The surface this antibody Fv covered, on a DNA-binding helix-turn-helix protein from the Terrabacteria group, took in a helical face rich in lysine and arginine and an acidic loop near the C-terminus. The structures are computed, and the effect of every edit was read from how a model rated the interface, with nothing measured.

Target: MNKYEVNIYDQIARNIKKYRHEAGITQAVLAERVGVSHEFIRRIESKKGAKTFSVDTIWKISLALNIEVGKLFEIDIDEVVNS

Starting Fv: VH: QVQLVQSGAEVKKPGSSVKVSCKASGGAIFFGGLSWVRQAPGQGLEWMGWISIDYDRDNYAQKFQGRVIITADESSNTAYMELNSLKSEDTAVYYCAKRKERGANSKDRTTNRALPIWGQGTMVTVSS VL: DIVLTQTPLSLPVSLGDQASISCRSSQSLLNSNGNTYLHWYLQKPGQSPKLLIYKVSNRFSGVPDRFSGSGSGTDFTLKISRVEAEDLGVYFCSQSLKPGHYTFGAGTKLELK

Predicted complex (target, then binder):
């Protein structure tokens, strides 16, 4: 993967972890709010393994975190983009 | 608000190594980049290197390439800087410093790479 | 490496004076994203550096409005409209044009005459 082309699911997963920490809730609490297993959230937030998940799941996570869904797609240009 | 607390002062002999810790509280260490900056007595600030834990990236100043290793442990919320092959000119205060990542509800959409969050510093003295 | 040159290295003042500190970069600090990555810090004796201004002219939270930054490209200025005792210390400019790559100027010591 080049420096600008990031895997979108890895980026969404990074943002899920970030905003879960910001909300001060555990993986188990997030999983409960979303209606998925704790293992599903743990796997998403892991740095290893391929991961995909549905738009419906992304939407439910944004609701559980009380954030705009677009926040889950943001790239931190101050850490990844070299120009 | 994230706060950084560093390990205590160290006295080392030339040729040895030092590993300074930087523990975060009030937020996770792994969001936003973290730098190590040193200051020799009476001198200016010298950037040593940087790590982005969540993006799995690092970068080191050319002067320190091969002598410094910056790591982090997510479970202890702690970053480390190890400087090898110490010389008397490595006597300095070593700071960890961190950028603040934008929050989910932040109105500040501007990008910024400044370092608003600094540890208290760790004095490392290298003497024969 | 991007070299930042600060002038003067020492700036003696009386309280109430206006102060002006220059930082000159060896290359443009303007990023293609439109941001200019030049920052200012103040370090008081025995303390860690504190961020004053980021991206040329943006005051960090809690920084008094007597501090202002200006400039573009390679030439930058920090101004203090009326120096107070709490402003004494060493001022550093810093650049972060590329992610994870920083340099600092040598510092300007603001001190009483």
């Amino acid at each position: 993967m080049n420096k600008y082309e990031v895997n979108i699911y890895d980026q969404i997963a990074r943002n899920i972890k970030k905003y879960r920490h910001e909300a001060g809730i555990t993986q188990a609490v997030l999983a409960e709010r979303v209606g998925v297993s704790h293992e599903f959230i743990r796997r998403i937030e892991s740095k290893k393994g391929a991961k995909t998940f549905s738009v419906d799941t992304i939407w439910k996570i944004s609701l559980a975190l009380n954030i705009e869904v677009g926040k889950l797609f943001e790239i931190d240009i101050d850490e990844v983009v070299n120009s | 608000q994230v706060q950084l607390v560093q390990s205590g002062a160290e006295v080392k002999k030339p040729g040895s190594s030092v590993k300074v810790s930087c523990k975060a509280s009030g937020g996770a260490i792994f969001f936003g980049g973290l730098s190590w900056v040193r200051q020799a007595p009476g001198q200016g600030l010298e950037w040593m290197g940087w790590i982005s834990i969540d993006y799995d990236r690092d970068n080191y100043a050319q002067k320190f390439q091969g002598r410094v290793i910056i790591t982090a442990d997510e479970s202890s919320n702690t970053a480390y800087m190890e400087l090898n092959s110490l010389k008397s000119e490595d006597t300095a205060v070593y700071y960890c410093a961190k950028r603040k990542e934008r929050g989910a509800n932040s109105k500040d959409r501007t990008t910024n790479r400044a370092l608003p969050i600094w540890g208290q510093g760790t004095m490392v003295t290298v003497s024969s | 490496d991007i070299v930042l040159t600060q002038t003067p290295l020492s700036l003696p003042v009386s309280l109430g004076d206006q102060a002006s500190i220059s930082c000159r970069s060896s290359q443009s600090l303007l990023n293609s994203n439109g941001n200019t990555y030049l920052h200012w810090y103040l370090q008081k004796p025995g303390q860690s550096p504190k961020l004053l201004i980021y991206k040329v002219s943006n005051r960090f939270s809690g920084v008094p409005d007597r501090f202002s930054g200006s400039g573009s490209g390679t030439d930058f200025t920090l101004k203090i409209s009326r120096v107070e005792a709490e402003d004494l210390g060493v001022y550093f400019c810093s650049q972060s044009l590329k992610p994870g790559h920083y340099t600092f100027g040598a510092g300007t010591k603001l001190e009483l005459k």

Numbering runs sequentially along each chain, not by an antibody scheme. Binder residues carry HC or LC for heavy or light chain, and unprefixed residues are the target's. Each variant was built on and compared with the template, meaning the best design up to then.

Predicted binding after HC E101A was far better than that of the starting design. This CDR-H3 glutamate had formed salt bridges with R14 and K18, but it also lay close to the negative D76. Alanine only grazed K18 and D76, so relief from that repulsion, or from the cost of burying a charge, probably outweighed the lost bridges. This variant became the template.

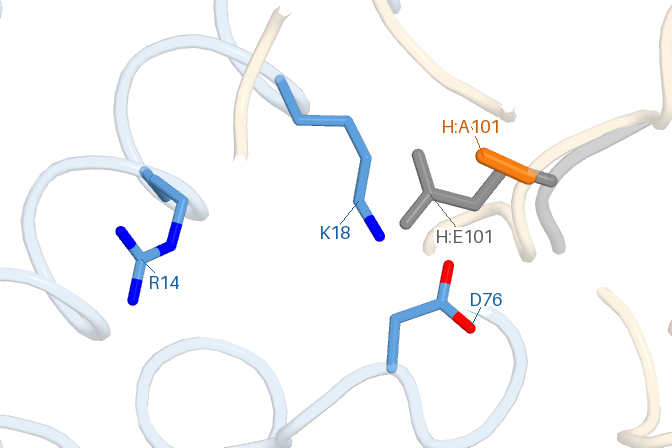
HC E101A beside R14, K18 and D76, with the old side chain gray, the new one orange and target residues blue. Dashes in these pictures mark polar contacts in a single prediction; the text counts only contacts that most of the models share.

According to the prediction, the HC N105R variant bound much like the template. The CDR-H3 asparagine had no steady partner, and arginine merely brushed K71, apparently too lightly for the like charges to matter.

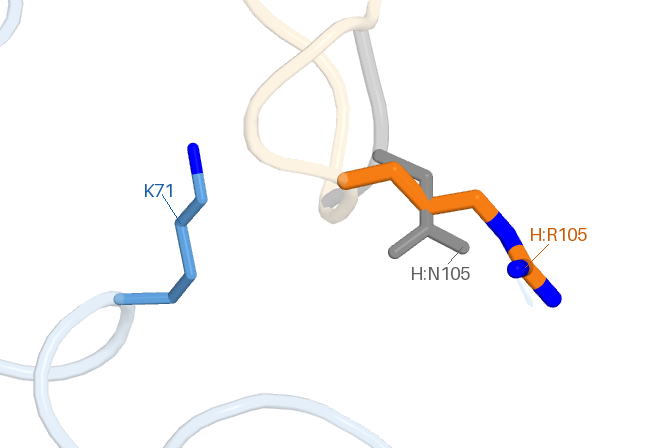
HC N105R with target K71.

Once LC P99W was introduced, the modelled interaction weakened sharply. The CDR-L3 proline had rested against the loop from D78 to V81. Tryptophan kept most of that contact but lost D78, and HC R113 lost its hydrogen bond to the I77 backbone. The large ring may have nudged the loop out of place.

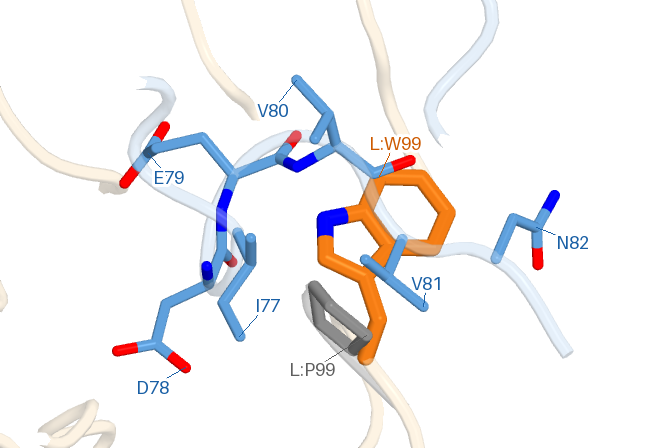
LC P99W with the target loop from I77 to N82.

The HC Y55F edit reduced predicted affinity. This CDR-H2 tyrosine had hydrogen-bonded to Q11 and the D76 backbone while lying against both, along with R14, E79 and V80. Phenylalanine retained only R14, E79 and V80, suggesting that the hydroxyl tied the ring to both helix and loop.

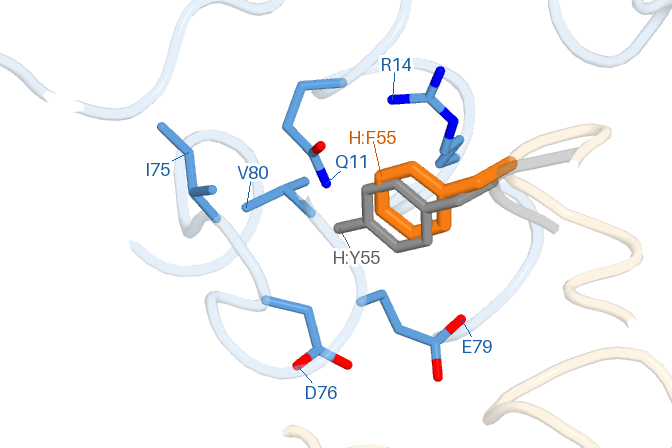
HC Y55F among Q11, R14, D76, E79 and V80.

Computed binding after HC R102G was far worse than the template's. This CDR-H3 arginine had hydrogen-bonded to K18 through its backbone, whereas glycine hardly reached K18. Glycine has the same backbone groups, so the contacts alone don't explain the drop; added flexibility or the loss of a positive charge could have contributed.

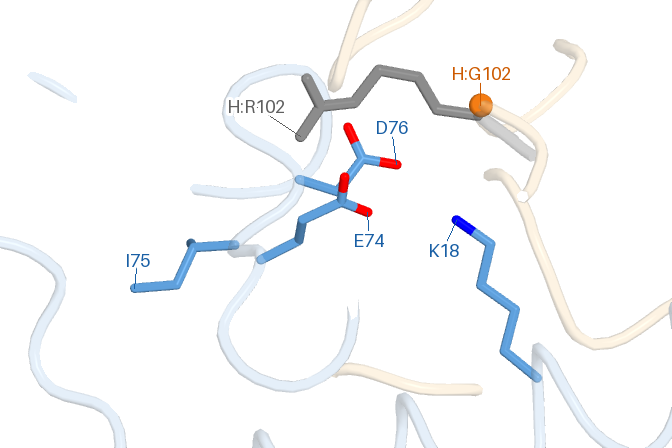
HC R102G with K18, E74, I75 and D76 of the target.

The LC P99F variant was predicted to bind far worse than the template. Phenylalanine kept proline's contacts with D78 and E79 but let go of V80 and V81. HC R99 lost its salt bridge to D78, and HC R113 again lost the I77 backbone. New contacts, including a hydrogen bond from HC R57 to the V80 backbone, did not compensate. Both aromatics seemed too bulky for the space proline filled.

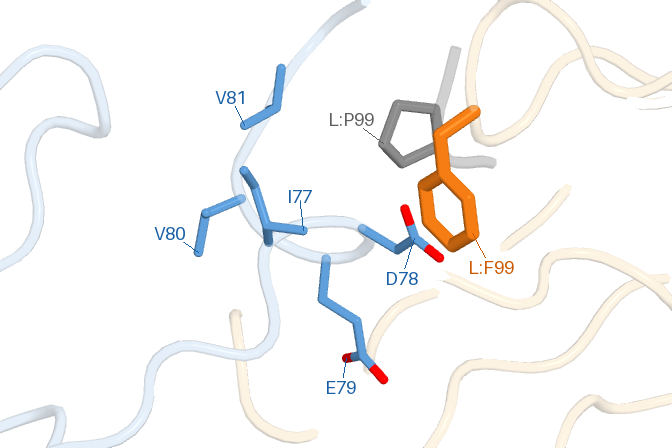
LC P99F with the loop from I77 to V81.

With HC S52L in place, the modelled interaction became much weaker. The CDR-H2 serine had hydrogen-bonded to E79, and leucine could only press a nonpolar side chain against that acidic residue. Nearby, HC Y55 lost its hold on D76. A salt bridge gained between HC R109 and target E74 was not enough to offset this.

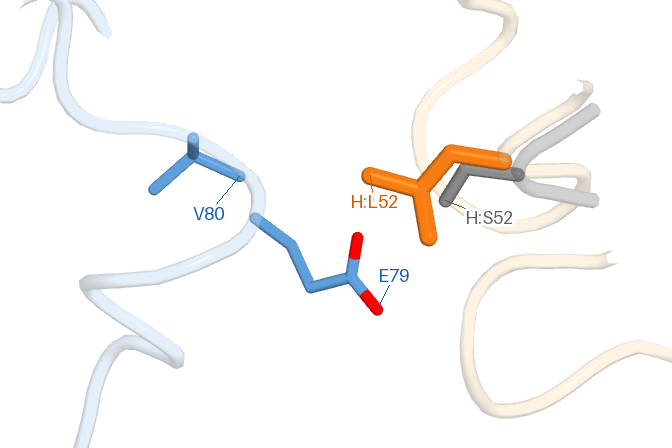
HC S52L next to E79 and V80.

The HC G103S edit was about neutral for predicted affinity. The CDR-H3 glycine's backbone hydrogen bond to K71 disappeared, and serine made only glancing contact with Y19 and E22. That bond was apparently dispensable.

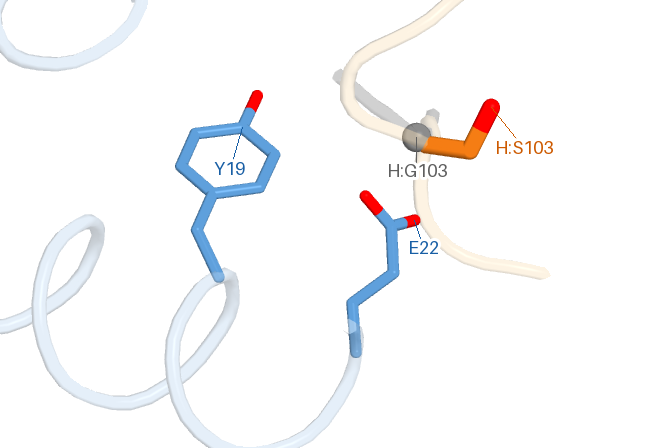
HC G103S near Y19 and E22.

Predicted binding after HC N112K was on par with the template's. Asparagine at this CDR-H3 position had hydrogen-bonded to D78, while lysine scarcely met it and formed no salt bridge. HC R99 and HC R113 already paired with D78, which may have left little for another positive charge to add.

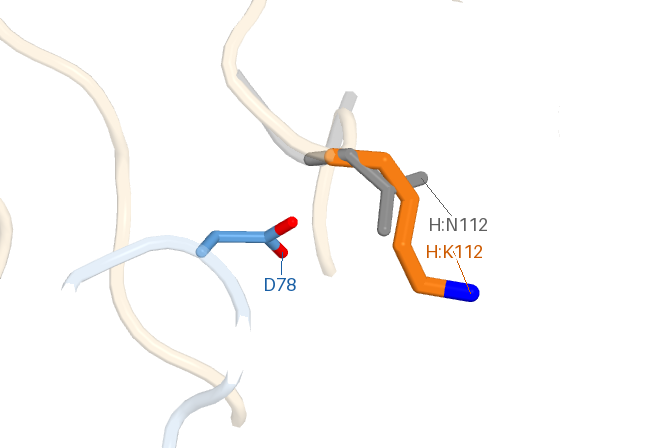
HC N112K with target D78.

In the prediction, the HC F31W variant bound worse than the template. Tryptophan lay against K17, K18 and H21 just as the CDR-H1 phenylalanine had, but neighbouring HC F30 lost K17. The larger ring probably crowded its neighbour without reaching anything new.

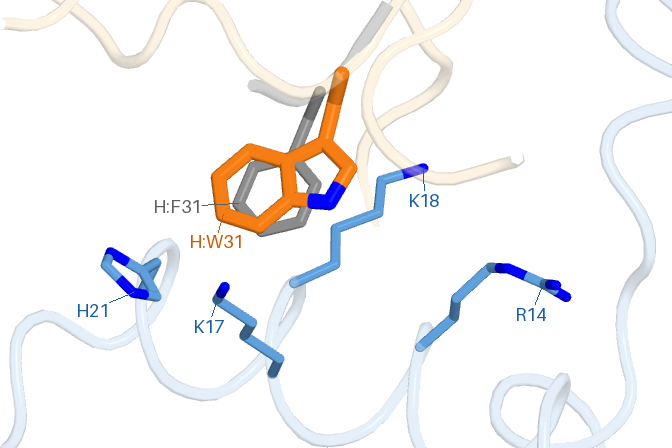
HC F31W against R14, K17, K18 and H21.

When HC F31Y went in, the computed interaction weakened. Tyrosine added a hydrogen bond to H21, yet both it and HC F30 lost contact with K17. With either replacement, extra size seemed to disturb how the two rings fitted along the helix.

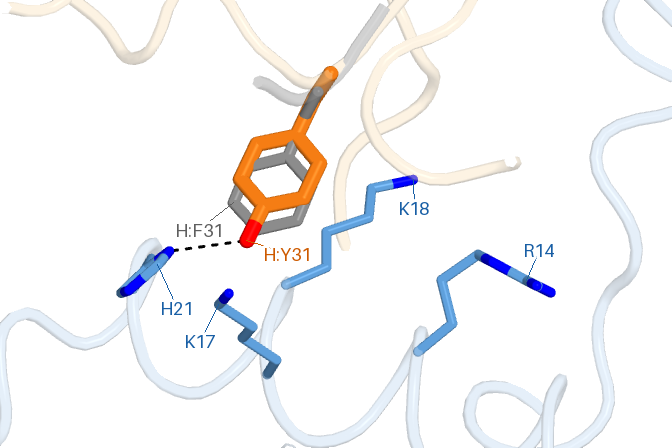
HC F31Y against R14, K17, K18 and H21.

The HC R113Y edit greatly reduced predicted affinity. The CDR-H3 arginine had made a salt bridge with D78 and a hydrogen bond to the I77 backbone; tyrosine simply leaned on D78. HC R99 also lost its bridge to D76, and the backbone bond to E79 moved from HC G33 to HC G32. A neutral ring appeared a poor substitute for a positive hydrogen-bond donor beside this acidic loop.

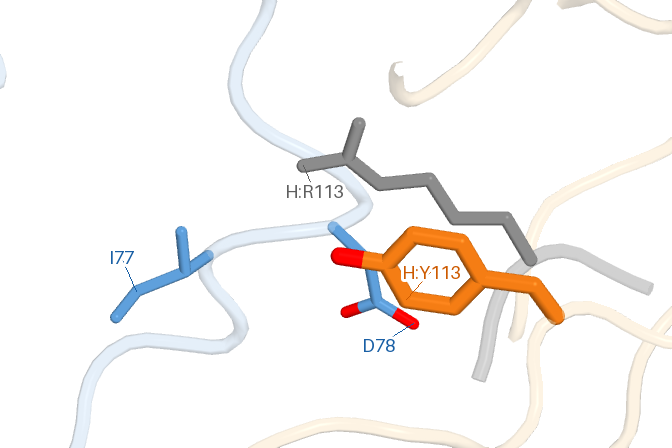
HC R113Y with I77 and D78.

Modelled binding after HC S52N was worse than the template's. Asparagine preserved the hydrogen bond to E79, which may be why it cost less than leucine. Even so, HC Y55 lost its bond to the D76 backbone and its packing against Q11. Both larger residues unsettled that tyrosine, so small size probably mattered here as well as polarity.

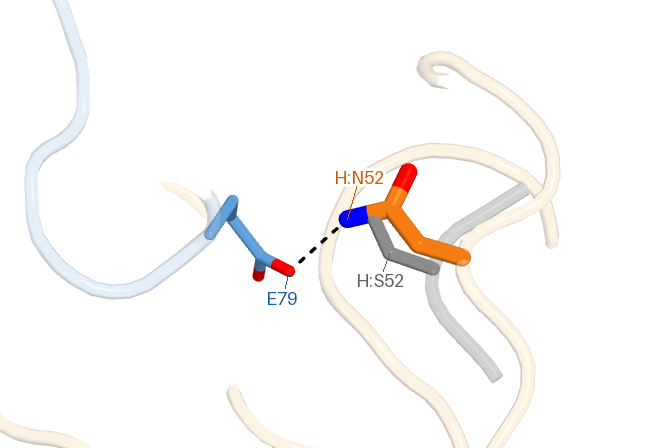
HC S52N with target E79.

By the prediction, the HC Y55G variant bound far worse than the template. Glycine removed the whole side chain that had spanned Q11, R14 and the acidic loop. The model could no longer place the binder reliably, so no new contacts could be read.

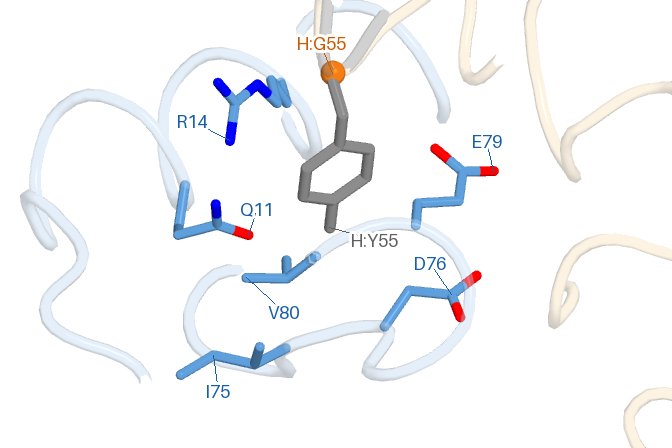
HC Y55G with Q11, R14, D76, E79 and V80.

After HC Y55W was introduced, the predicted interaction weakened. Tryptophan reached V6 and D10 and still touched Q11, R14 and E79, but it made none of tyrosine's hydrogen bonds and left D76 and V80. Despite gains elsewhere, the HC G33 bond to E79 and the HC R99 bridge to D78 also went. Together, the substitutions here suggested that a ring helped and that tyrosine's hydroxyl positioned it best.

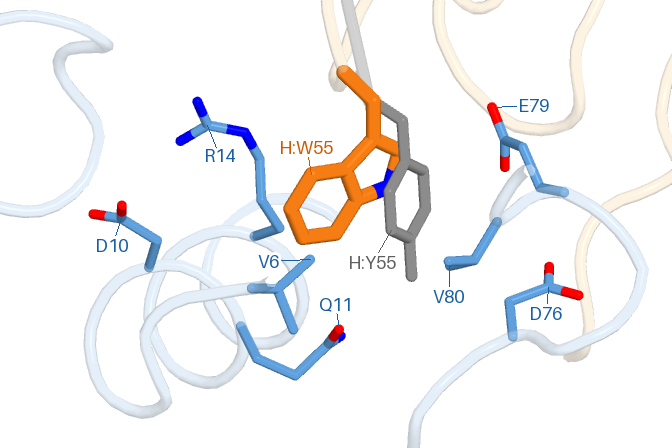
HC Y55W among V6, D10, Q11, R14, D76, E79 and V80.

The HC T111S edit enhanced predicted affinity. In the template, this CDR-H3 threonine had no steady target contact, whereas serine settled against I77 and hydrogen-bonded to D78. HC R109 also gained contact with K71 and a salt bridge to target E74. Dropping the methyl group may have let this stretch sit closer while keeping a hydroxyl. This variant became the template.

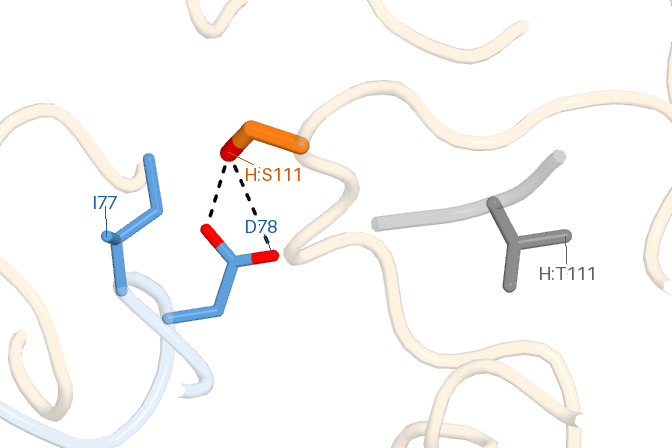
HC T111S with I77 and D78, the old binder laid onto the new pose.

Computed binding after HC R57S was worse than that of the new template. The long CDR-H2 arginine had lain against V80, and serine found no lasting partner, presumably being too short. HC R109 also lost its contacts with K71 and target E74, a distant change the local contacts don't explain.

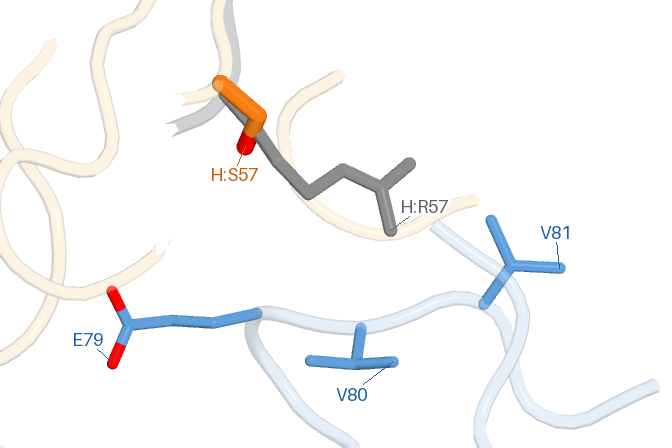
HC R57S near E79, V80 and V81.

The best design overall was HC E101A + HC T111S, predicted to bind far better than the start, with a confidently modelled interface.

Final Fv: VH: QVQLVQSGAEVKKPGSSVKVSCKASGGAIFFGGLSWVRQAPGQGLEWMGWISIDYDRDNYAQKFQGRVIITADESSNTAYMELNSLKSEDTAVYYCAKRKARGANSKDRTSNRALPIWGQGTMVTVSS VL: DIVLTQTPLSLPVSLGDQASISCRSSQSLLNSNGNTYLHWYLQKPGQSPKLLIYKVSNRFSGVPDRFSGSGSGTDFTLKISRVEAEDLGVYFCSQSLKPGHYTFGAGTKLELK

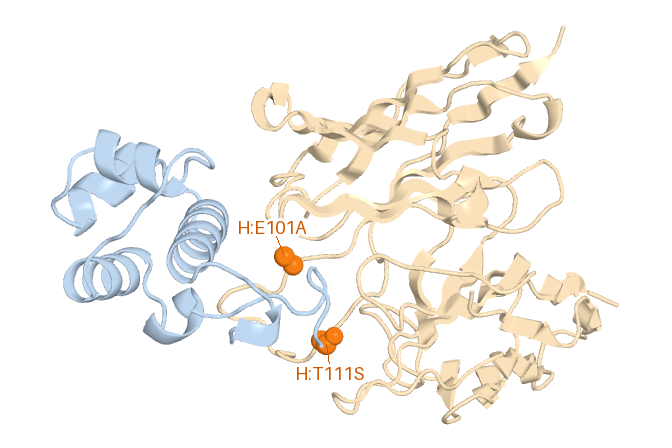
The final complex, with the target pale blue, the binder pale orange and the side chains that differ from the start as orange spheres.

Against this target, the predictions favored a close, polar fit around the loop from D76 to V81. That meant arginine at HC 113 for D78 and the I77 backbone, alongside the untested HC R99, and small hydroxyl side chains at HC 52 for E79 and HC 111 for D78. Compact proline at LC 99 and long arginine at HC 57 suited the valines. Toward the helix, the predictions preferred tyrosine at HC 55 linking Q11 to D76, phenylalanine at HC 31 over K17, K18 and H21, and arginine over glycine at HC 102.

They disfavored aromatics at LC 99 or HC 113, larger side chains at HC 31 or HC 52, and glutamate at HC 101, where alanine did much better beside D76 despite giving up salt bridges. The edits tried at HC 103, HC 105 and HC 112 made little predicted difference.